Biochemist: Which surface of the target, large ribosomal subunit protein bL21, does this antibody Fv cover?

The target sequence is MFAIVKIAGQQFRVQKDQTLFVPRVSGNAGDALEFNDVLLTNSDGKLSIGDAANAVIKAEIVGHVQGDKVIAFKMKRRKGFRKKHGHRTQYSQIKITGISGEKN

The starting design is VH: QVQLVQSGAEVKKPGASVKVSCKASGYTFTLYMMNWVRQAPGQGLEWMGEIVIILDITYYDEKFQGRVTMTRDTSISTAYMELSRLRSDDTAVYYCARASLLDGGPIDYWGQGTTVTVSS VL: DIQMTQSPSFLSASVGDRVTITCRASQSVTDNLAWYQQKPEKAPKRLIYKISSLASGVPSRFSGSGSGTEFTLTISSLQPEDFATYYCQQDFNYPWTFGQGTKLEIK

Predicted starting complex, target first:
């Protein structure tokens, strides 16, 4: 059984027991999460898409990490960019604990 | 009766782009994902990305992020992979390969491959 | 990324031999493990999916086993047409990854 879920504007293919990195979510390691913006589910040969994809993705925060540094380049004057913002993309590692067929 | 027929071999210069097509027949195109996998001469298989046909959602290996675009046209059951800013180390055979949405299985059928040669 | 490491990279064997190829994942891939056979200048062909399920048309001398992070492909009695390169693949986490391949040659 798997689903495609939108988390923070990005789409992820998920299944139970998978760990993945997503854009930073609020909470501490061990906190439970639920995601409801499900685009597609497959349950042993039954495919449900769009509004028919009535699933809740249950997850647990494993931890938070920073990704690679990303420097936002704009044609800006040196004074404003001498202290360039090193954009480190913030991620959370989450573990998928379940996919249920019912939204809250 | 399942067939994945890919476009013919291509010779490109560095900096160019290539667009490989993969025409599917013998199955319901929208019930599958399409993968693209390449193989440089004498090397192993390298996964490039996947398109979920019915949703038009793509997942790319970060190695190709920013250079690869995978698309599809469901009216003619055809998937496309376009690789831009070609380099000599992009010389490879490029395969399309389907995977089922229904059975959640790995790749189960491969196209015949398209040789792309990048040379000056 | 989940790294898939095959052992051995090369294997020399005779017709009739029992051959075992190992695939190790850097983290659990559950049962999301498949094996492919590729002959020179041909597209790969799926042999086994979900660790041990034999793909349609694949001879019963091929079998798969393992769990979690360690998997094996076994050919119980090697035939002339089995000399090829073999790849394992995980489809648990993006990016999908292949093992580096095991080339099986005639001794």
């Amino acid at each position: 059984m798997f689903a495609i879920v939108k988390i923070a504007g990005q789409q992820f293919r998920v299944q139970k027991d998978q760990t993945l990195f997503v854009p930073r979510v609020s909470g501490n390691a061990g906190d439970a999460l639920e995601f409801n913006d499900v685009l597609l589910t497959n349950s042993d040969g039954k495919l449900s898409i769009g509004d028919a994809a009535n699933a809740v993705i249950k997850a647990e925060i494993v931890g938070h990490v920073q990704g690679d540094k990303v420097i936002a380049f704009k044609m800006k004057r040196r004074k404003g960019f001498r202290k360039k913002h090193g954009h480190r993309t913030q991620y959370s590692q989450i573990k998928i604990t379940g996919i249920s067929g019912e939204k809250n | 009766q399942v067939q994945l027929v890919q476009s013919g071999a291509e010779v490109k210069k560095p900096g160019a782009s290539v667009k490989v097509s993969c025409k599917a027949s013998g199955y319901t195109f929208t019930l599958y994902m399409m993968n693209w996998v390449r193989q440089a001469p004498g090397q192993g298989l390298e996964w490039m990305g996947e398109i979920v046909i019915i949703l038009d959602i793509t997942y790319y290996d970060e190695k190709f992020q920013g250079r690869v675009t995978m698309t599809r046209d469901t009216s003619i059951s055809t998937a496309y992979m376009e690789l831009s800013r070609l380099r000599s180390d992009d010389t490879a055979v490029y395969y399309c390969a389907r995977a089922s949405l229904l059975d959640g299985g790995p790749i189960d059928y491969w196209g015949q491959g398209t040789t792309v040669t990048v040379s000056s | 990324d989940i790294q898939m490491t095959q052992s051995p990279s090369f294997l020399s064997a005779s017709v009739g031999d029992r051959v075992t190829i190992t695939c190790r994942a850097s983290q659990s891939v559950t049962d999301n493990l498949a094996w492919y056979q590729q002959k020179p200048e041909k597209a790969p062909k799926r042999l086994i999916y979900k660790i041990s399920s034999l793909a349609s048309g694949v001879p019963s001398r091929f079998s798969g086993s393992g769990s979690g992070t360690e998997f094996t492909l076994t050919i119980s009695s090697l035939q002339p047409e089995d000399f090829a390169t073999y790849y394992c693949q995980q489809d648990f986490n993006y990016p999908w990854t292949f093992g580096q391949g095991t080339k099986l040659e005639i001794k």

Structural biologist: Mostly strands and their adjoining loops. The heavy chain, HC, lies over a hydrophobic patch made of target Phe2, Ile4, Leu40, Leu47 and Ile49. The light chain, LC, meets a polar stretch around target Arg13, Gln15 and Gln18. Numbering runs sequentially along each chain and follows no antibody scheme. All the structures and binding effects are computed rather than measured, so they may be mistaken.

Biochemist: In the first round, the starting sequence is our working design. True or false: the HC I57D variant would outperform it.

Structural biologist: False, it is predicted to underperform badly. HC Ile57, in CDR-H2, rests against target Gln11. With aspartate there is no reliable model of the complex, so I can only infer that a short, charged side chain is costly beside the hydrophobic patch. Isoleucine stays.

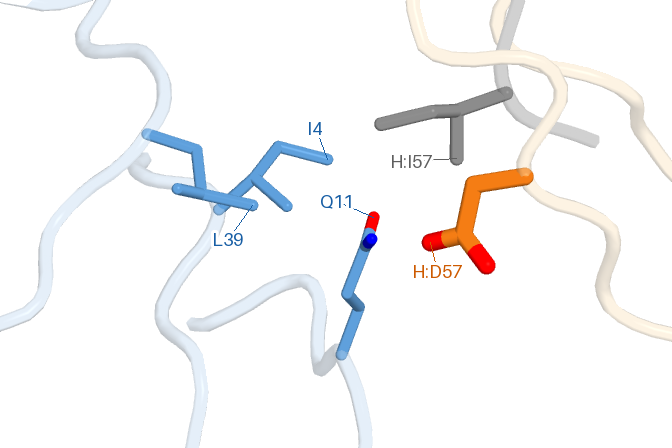
HC I57D, with the old side chain in gray, the new one in orange, and target Ile4, Gln11 and Leu39 in blue. Each close-up shows one of several predicted models, with close polar atoms joined by dashes; a bond that most other predictions lack is treated as absent in the text.

Biochemist: What's the verdict on HC L102Y + LC Q27L?

Structural biologist: Neutral, with predicted binding about the same. HC Leu102, in CDR-H3, lies against target Gly45 and hydrogen bonds through its backbone to target Asn42, whereas tyrosine only grazes that glycine. In CDR-L1, LC Gln27 brushes target Thr19, and leucine makes no lasting contact. The thinner contacts don't explain the tie. Neither mutation is kept.

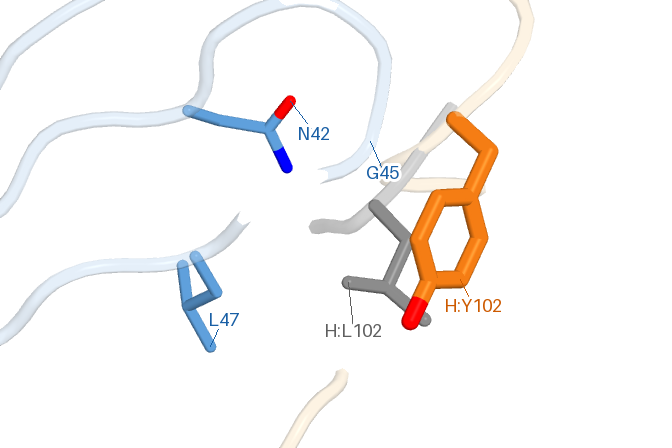
HC L102Y beside target Asn42, Gly45 and Leu47.

Biochemist: Is binding diminished in the HC I54W variant?

Structural biologist: Yes, greatly diminished in the prediction. HC Ile54, in CDR-H2, sits against target Ile49, and the tryptophan variant cannot be placed on the target with any certainty. Both side chains are hydrophobic, so the likely trouble is the size or shape of the indole ring. We keep isoleucine.

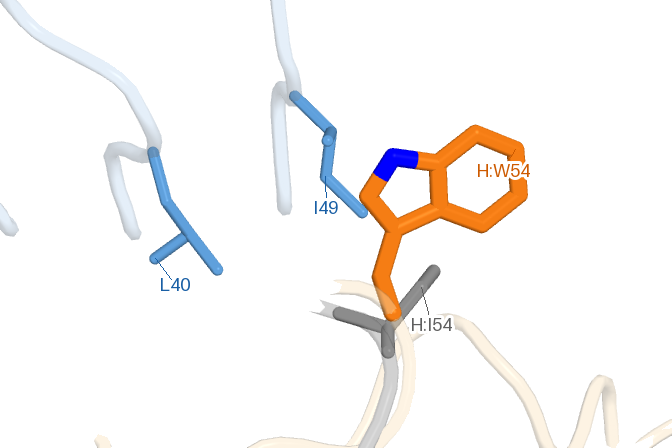
HC I54W with target Leu40 and Ile49.

Biochemist: Does HC L102R + LC N93Q bind more tightly than the working design?

Structural biologist: Yes, it is predicted to bind more tightly, although the contacts don't show why. HC Arg102 only skims target Asn42 and Gly45, where leucine has a backbone hydrogen bond and firmer packing. In CDR-L3, LC Asn93 hydrogen bonds to target Gln18 and the backbone of target Thr19, while glutamine just reaches them. This round can't separate the two mutations, and both enter the working design.

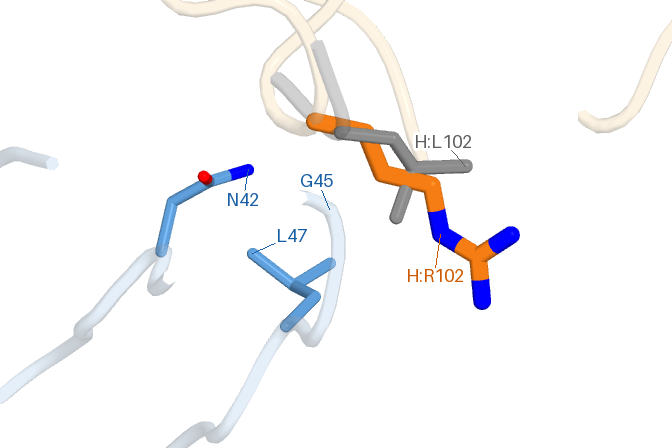
HC L102R near target Asn42, Gly45 and Leu47.

Biochemist: With HC T58K + LC T30S, is binding tightened or loosened?

Structural biologist: Tightened, by the look of the prediction. HC position 58, in CDR-H2, has no persistent contact with the target as either threonine or lysine. LC position 30, in CDR-L1, lightly touches target Gln15 before and after. Direct contacts leave the gain unexplained, and the two are carried forward together.

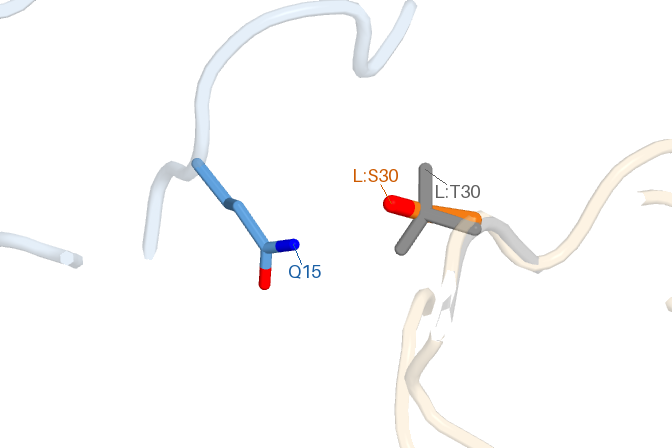
LC T30S next to target Gln15.

Biochemist: True or false: LC Y94V would outperform the working design.

Structural biologist: False, the two are expected to tie. LC Tyr94, in CDR-L3, leans on target Arg13, and the smaller valine loses that contact. Aromatic rings often pair well with arginine, but this pairing seems to contribute little. With nothing gained, tyrosine stays.

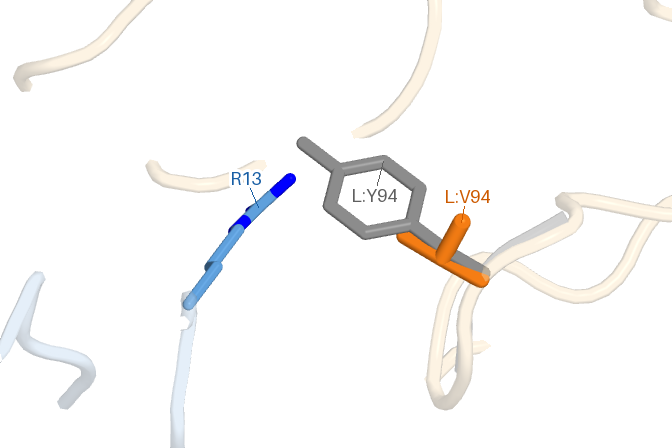
LC Y94V with target Arg13.

Biochemist: What's the verdict on HC R102Q + LC F92N?

Structural biologist: Unfavourable, with far weaker predicted binding. In the current working design, HC Arg102 hydrogen bonds through its backbone to target Asn42, and through both backbone and side chain to the backbone of target Gly45. LC Phe92, in CDR-L3, lies across target Gln15 and Gln18, with a backbone hydrogen bond to the latter. The variant has no trustworthy bound structure. Losing the aromatic surface, the arginine or both could be responsible, and the pair is dropped.

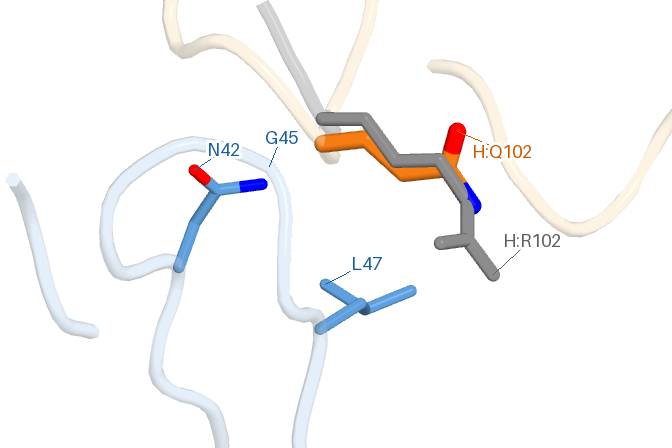
HC R102Q alongside target Asn42, Gly45 and Leu47.

Biochemist: Is binding diminished by the reversion LC Q93N?

Structural biologist: No, it is computed to be about the same. Asparagine regains a hydrogen bond to target Gln18, where glutamine only brushes target Gln18 and Thr19. Such a bond may do little more than replace one to water. The tie suggests that HC L102R supplies the gain in their shared round, though the background now differs. The working design retains LC Gln93.

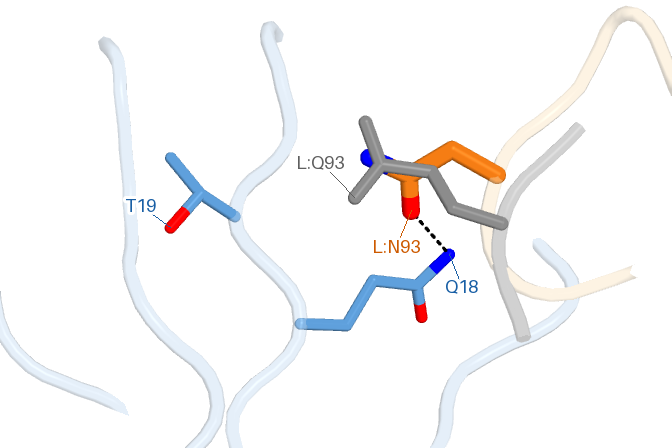
LC Q93N beside target Gln18 and Thr19.

Biochemist: Does the HC G105V variant bind the target more tightly?

Structural biologist: No; modelled binding is weaker. HC Gly105, in CDR-H3, is just within reach of target Arg13, and valine holds no consistent contact. The loop may need glycine's small size or backbone freedom, so this need not be a matter of lost contact. Glycine remains.

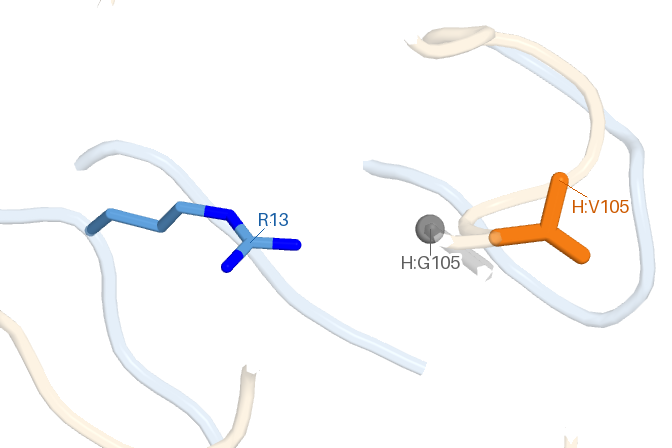
HC G105V near target Arg13.

Biochemist: And with HC G105W, is binding tightened or loosened?

Structural biologist: Loosened, according to the prediction. Tryptophan adds only a glancing touch on target Phe2 to the faint one on target Arg13. A salt bridge also appears between HC Glu50 and that arginine, but it doesn't rescue the variant. Two very different side chains both fall short, which supports the idea that this position needs its glycine, and we keep it.

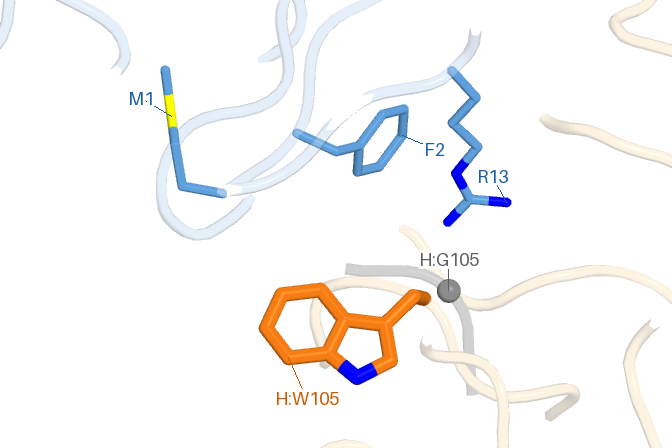
HC G105W with target Met1, Phe2 and Arg13.

Biochemist: True or false: HC R102L + LC S30T would outperform the working design.

Structural biologist: False, it is predicted to underperform. Both mutations restore starting residues. HC Leu102 keeps the backbone hydrogen bond to target Asn42, but merely rests on target Gly45, where arginine forms hydrogen bonds. LC position 30 grazes target Gln15 either way. The lost bonds are a plausible cause, though the LC change can't be excluded. Neither reversion is adopted.

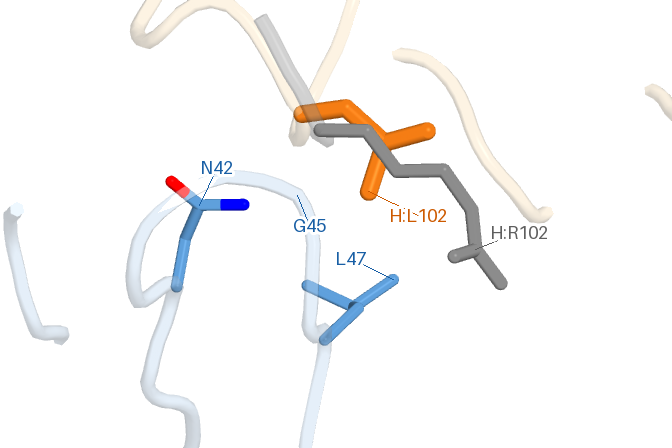
HC R102L next to target Asn42, Gly45 and Leu47.

Biochemist: What's the verdict on HC G104M + LC F92H?

Structural biologist: Unfavourable, with much weaker computed binding. HC Gly104, in CDR-H3, makes a backbone hydrogen bond to target Arg13. Methionine gives that up and presses against target Met1, Phe2 and Gln15. LC His92 still lies against target Gln18 but lacks phenylalanine's backbone bond to it, and trades packing on target Gln15 for a hydrogen bond. Perhaps the new contacts can't repay the lost backbone bonds, but either mutation could be at fault. Both are discarded.

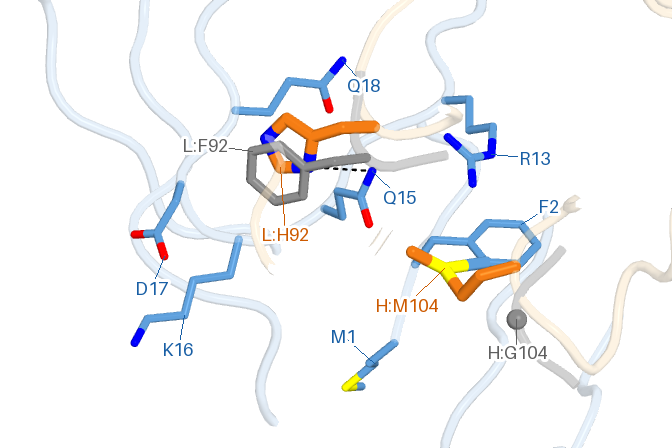
LC F92H and HC G104M among target Met1, Phe2, Arg13, Gln15, Lys16, Asp17 and Gln18.

Biochemist: Is binding diminished in HC I54L + LC Y94R?

Structural biologist: Yes, the predicted drop is large, and no convincing complex emerges. In the working design, HC Ile54 meets target Ile49 and LC Tyr94 meets target Arg13. Since valine is tolerated at LC position 94, losing the ring is an unlikely explanation by itself. The new arginine may repel the target's, or leucine's different branching may fit poorly at HC position 54. Neither goes forward.

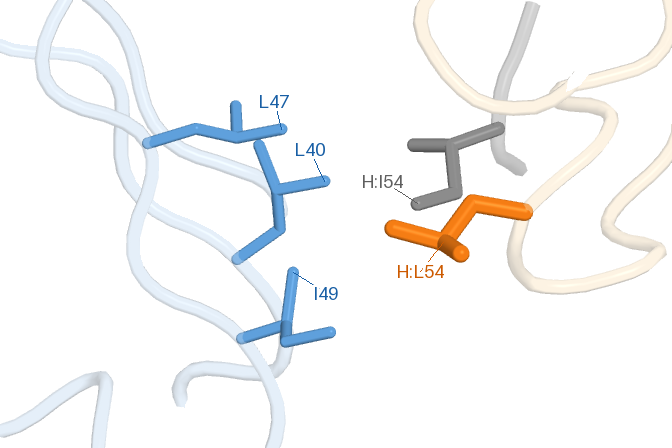
HC I54L with target Leu40, Leu47 and Ile49.

Biochemist: Does HC L55K + HC R102A bind more tightly than the working design?

Structural biologist: No; binding is expected to be far weaker. HC Leu55, in CDR-H2, nestles against target Leu40, and HC Arg102 hydrogen bonds with target Asn42 and Gly45. The variant's placement is too uncertain to give new contacts. Burying lysine's charge in the hydrophobic patch would probably be costly, but trimming arginine to alanine may also contribute. The working design stands.

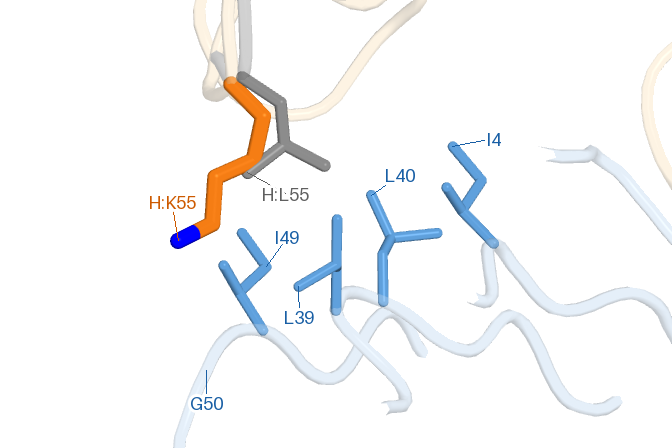
HC L55K amid target Ile4, Leu39, Leu40, Ile49 and Gly50.

Biochemist: With HC M33F, is binding tightened or loosened?

Structural biologist: Tightened, and by a wide predicted margin. HC Met33, in CDR-H1, doesn't stably engage the target, whereas phenylalanine settles against target Phe2 and Leu40. Its rigid ring plausibly fills out the hydrophobic core of the interface. The neighbours adjust too. HC Leu55 picks up target Leu39, HC Leu101 leaves target Leu40 and gains a backbone-to-backbone hydrogen bond with target Gly45, and HC Arg102 loses its backbone bond to target Asn42. The mutation joins the working design.

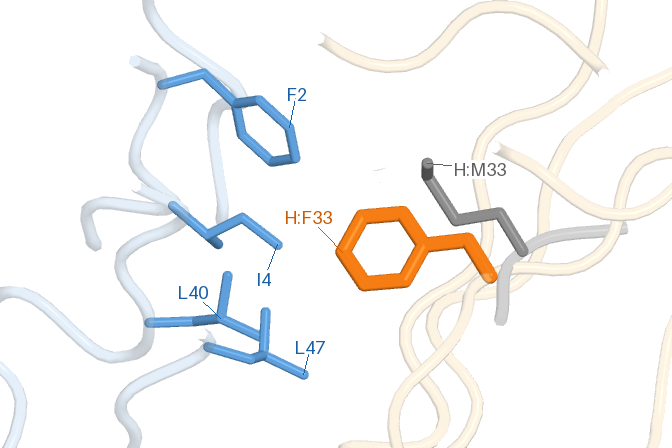
HC M33F with target Phe2, Ile4, Leu40 and Leu47.

Biochemist: True or false: HC R102H would outperform that design.

Structural biologist: False, the prediction is a tie. HC Arg102 now rests against target Asp44, and histidine lies against target Gly45 instead. In this background, either seems adequate beside the target loop, so a full positive charge may be unnecessary. Arginine stays.

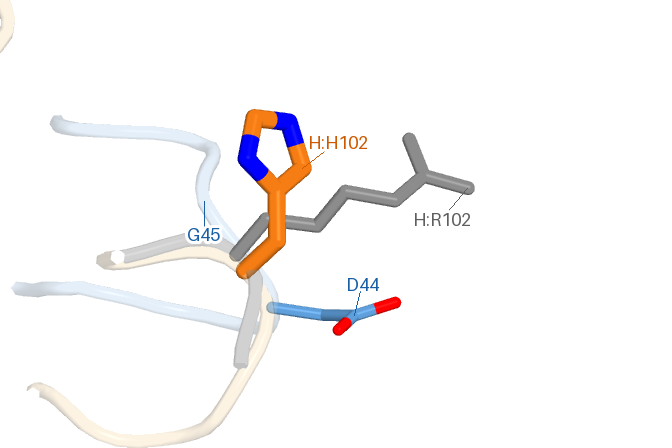
HC R102H beside target Asp44 and Gly45.

Biochemist: Which design comes out best overall?

Structural biologist: The one carrying HC M33F + HC T58K + HC L102R + LC T30S + LC N93Q. It is predicted to bind far better than the start, and its interface is modelled with confidence.

Its sequence is VH: QVQLVQSGAEVKKPGASVKVSCKASGYTFTLYFMNWVRQAPGQGLEWMGEIVIILDIKYYDEKFQGRVTMTRDTSISTAYMELSRLRSDDTAVYYCARASLRDGGPIDYWGQGTTVTVSS VL: DIQMTQSPSFLSASVGDRVTITCRASQSVSDNLAWYQQKPEKAPKRLIYKISSLASGVPSRFSGSGSGTEFTLTISSLQPEDFATYYCQQDFQYPWTFGQGTKLEIK

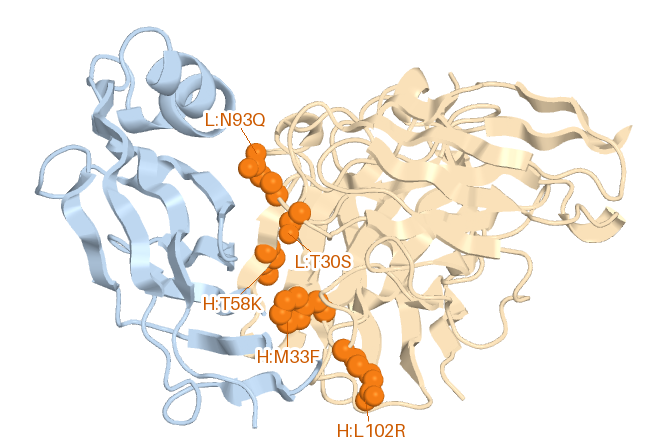
The whole final complex, with the target in pale blue, the binder in pale orange and the side chains that differ from the start as orange spheres.

Biochemist: So what does this target want from a binder?

Structural biologist: The predictions favour well-fitted hydrophobic side chains over its strands. The clearest gain comes from phenylalanine at HC position 33, against target Phe2 and Leu40. Aliphatic residues complete the cover: HC Val52 on target Ile4, HC Ile54 on target Ile49, HC Leu55 on target Leu39 and Leu40, HC Ile57 on target Gln11, and HC Leu101 on target Phe2 and Leu47.

At the polar edge, they favour arginine or histidine at HC position 102, by target Asp44 and Gly45, where LC Lys50 also forms a salt bridge with the aspartate. LC Phe92 looks worth keeping over target Gln15 and Gln18, although it is only ever changed alongside another residue. LC position 93 accepts asparagine or glutamine, and LC position 94 tyrosine or valine. HC Lys58 and LC Ser30 help when introduced together, for no evident structural reason.

The predictions argue against aspartate at HC position 57, tryptophan at HC position 54 and added bulk at HC Gly105. On the weaker evidence of paired mutations, they also discourage replacing HC Gly104 or putting a positive charge at HC position 55 or LC position 94.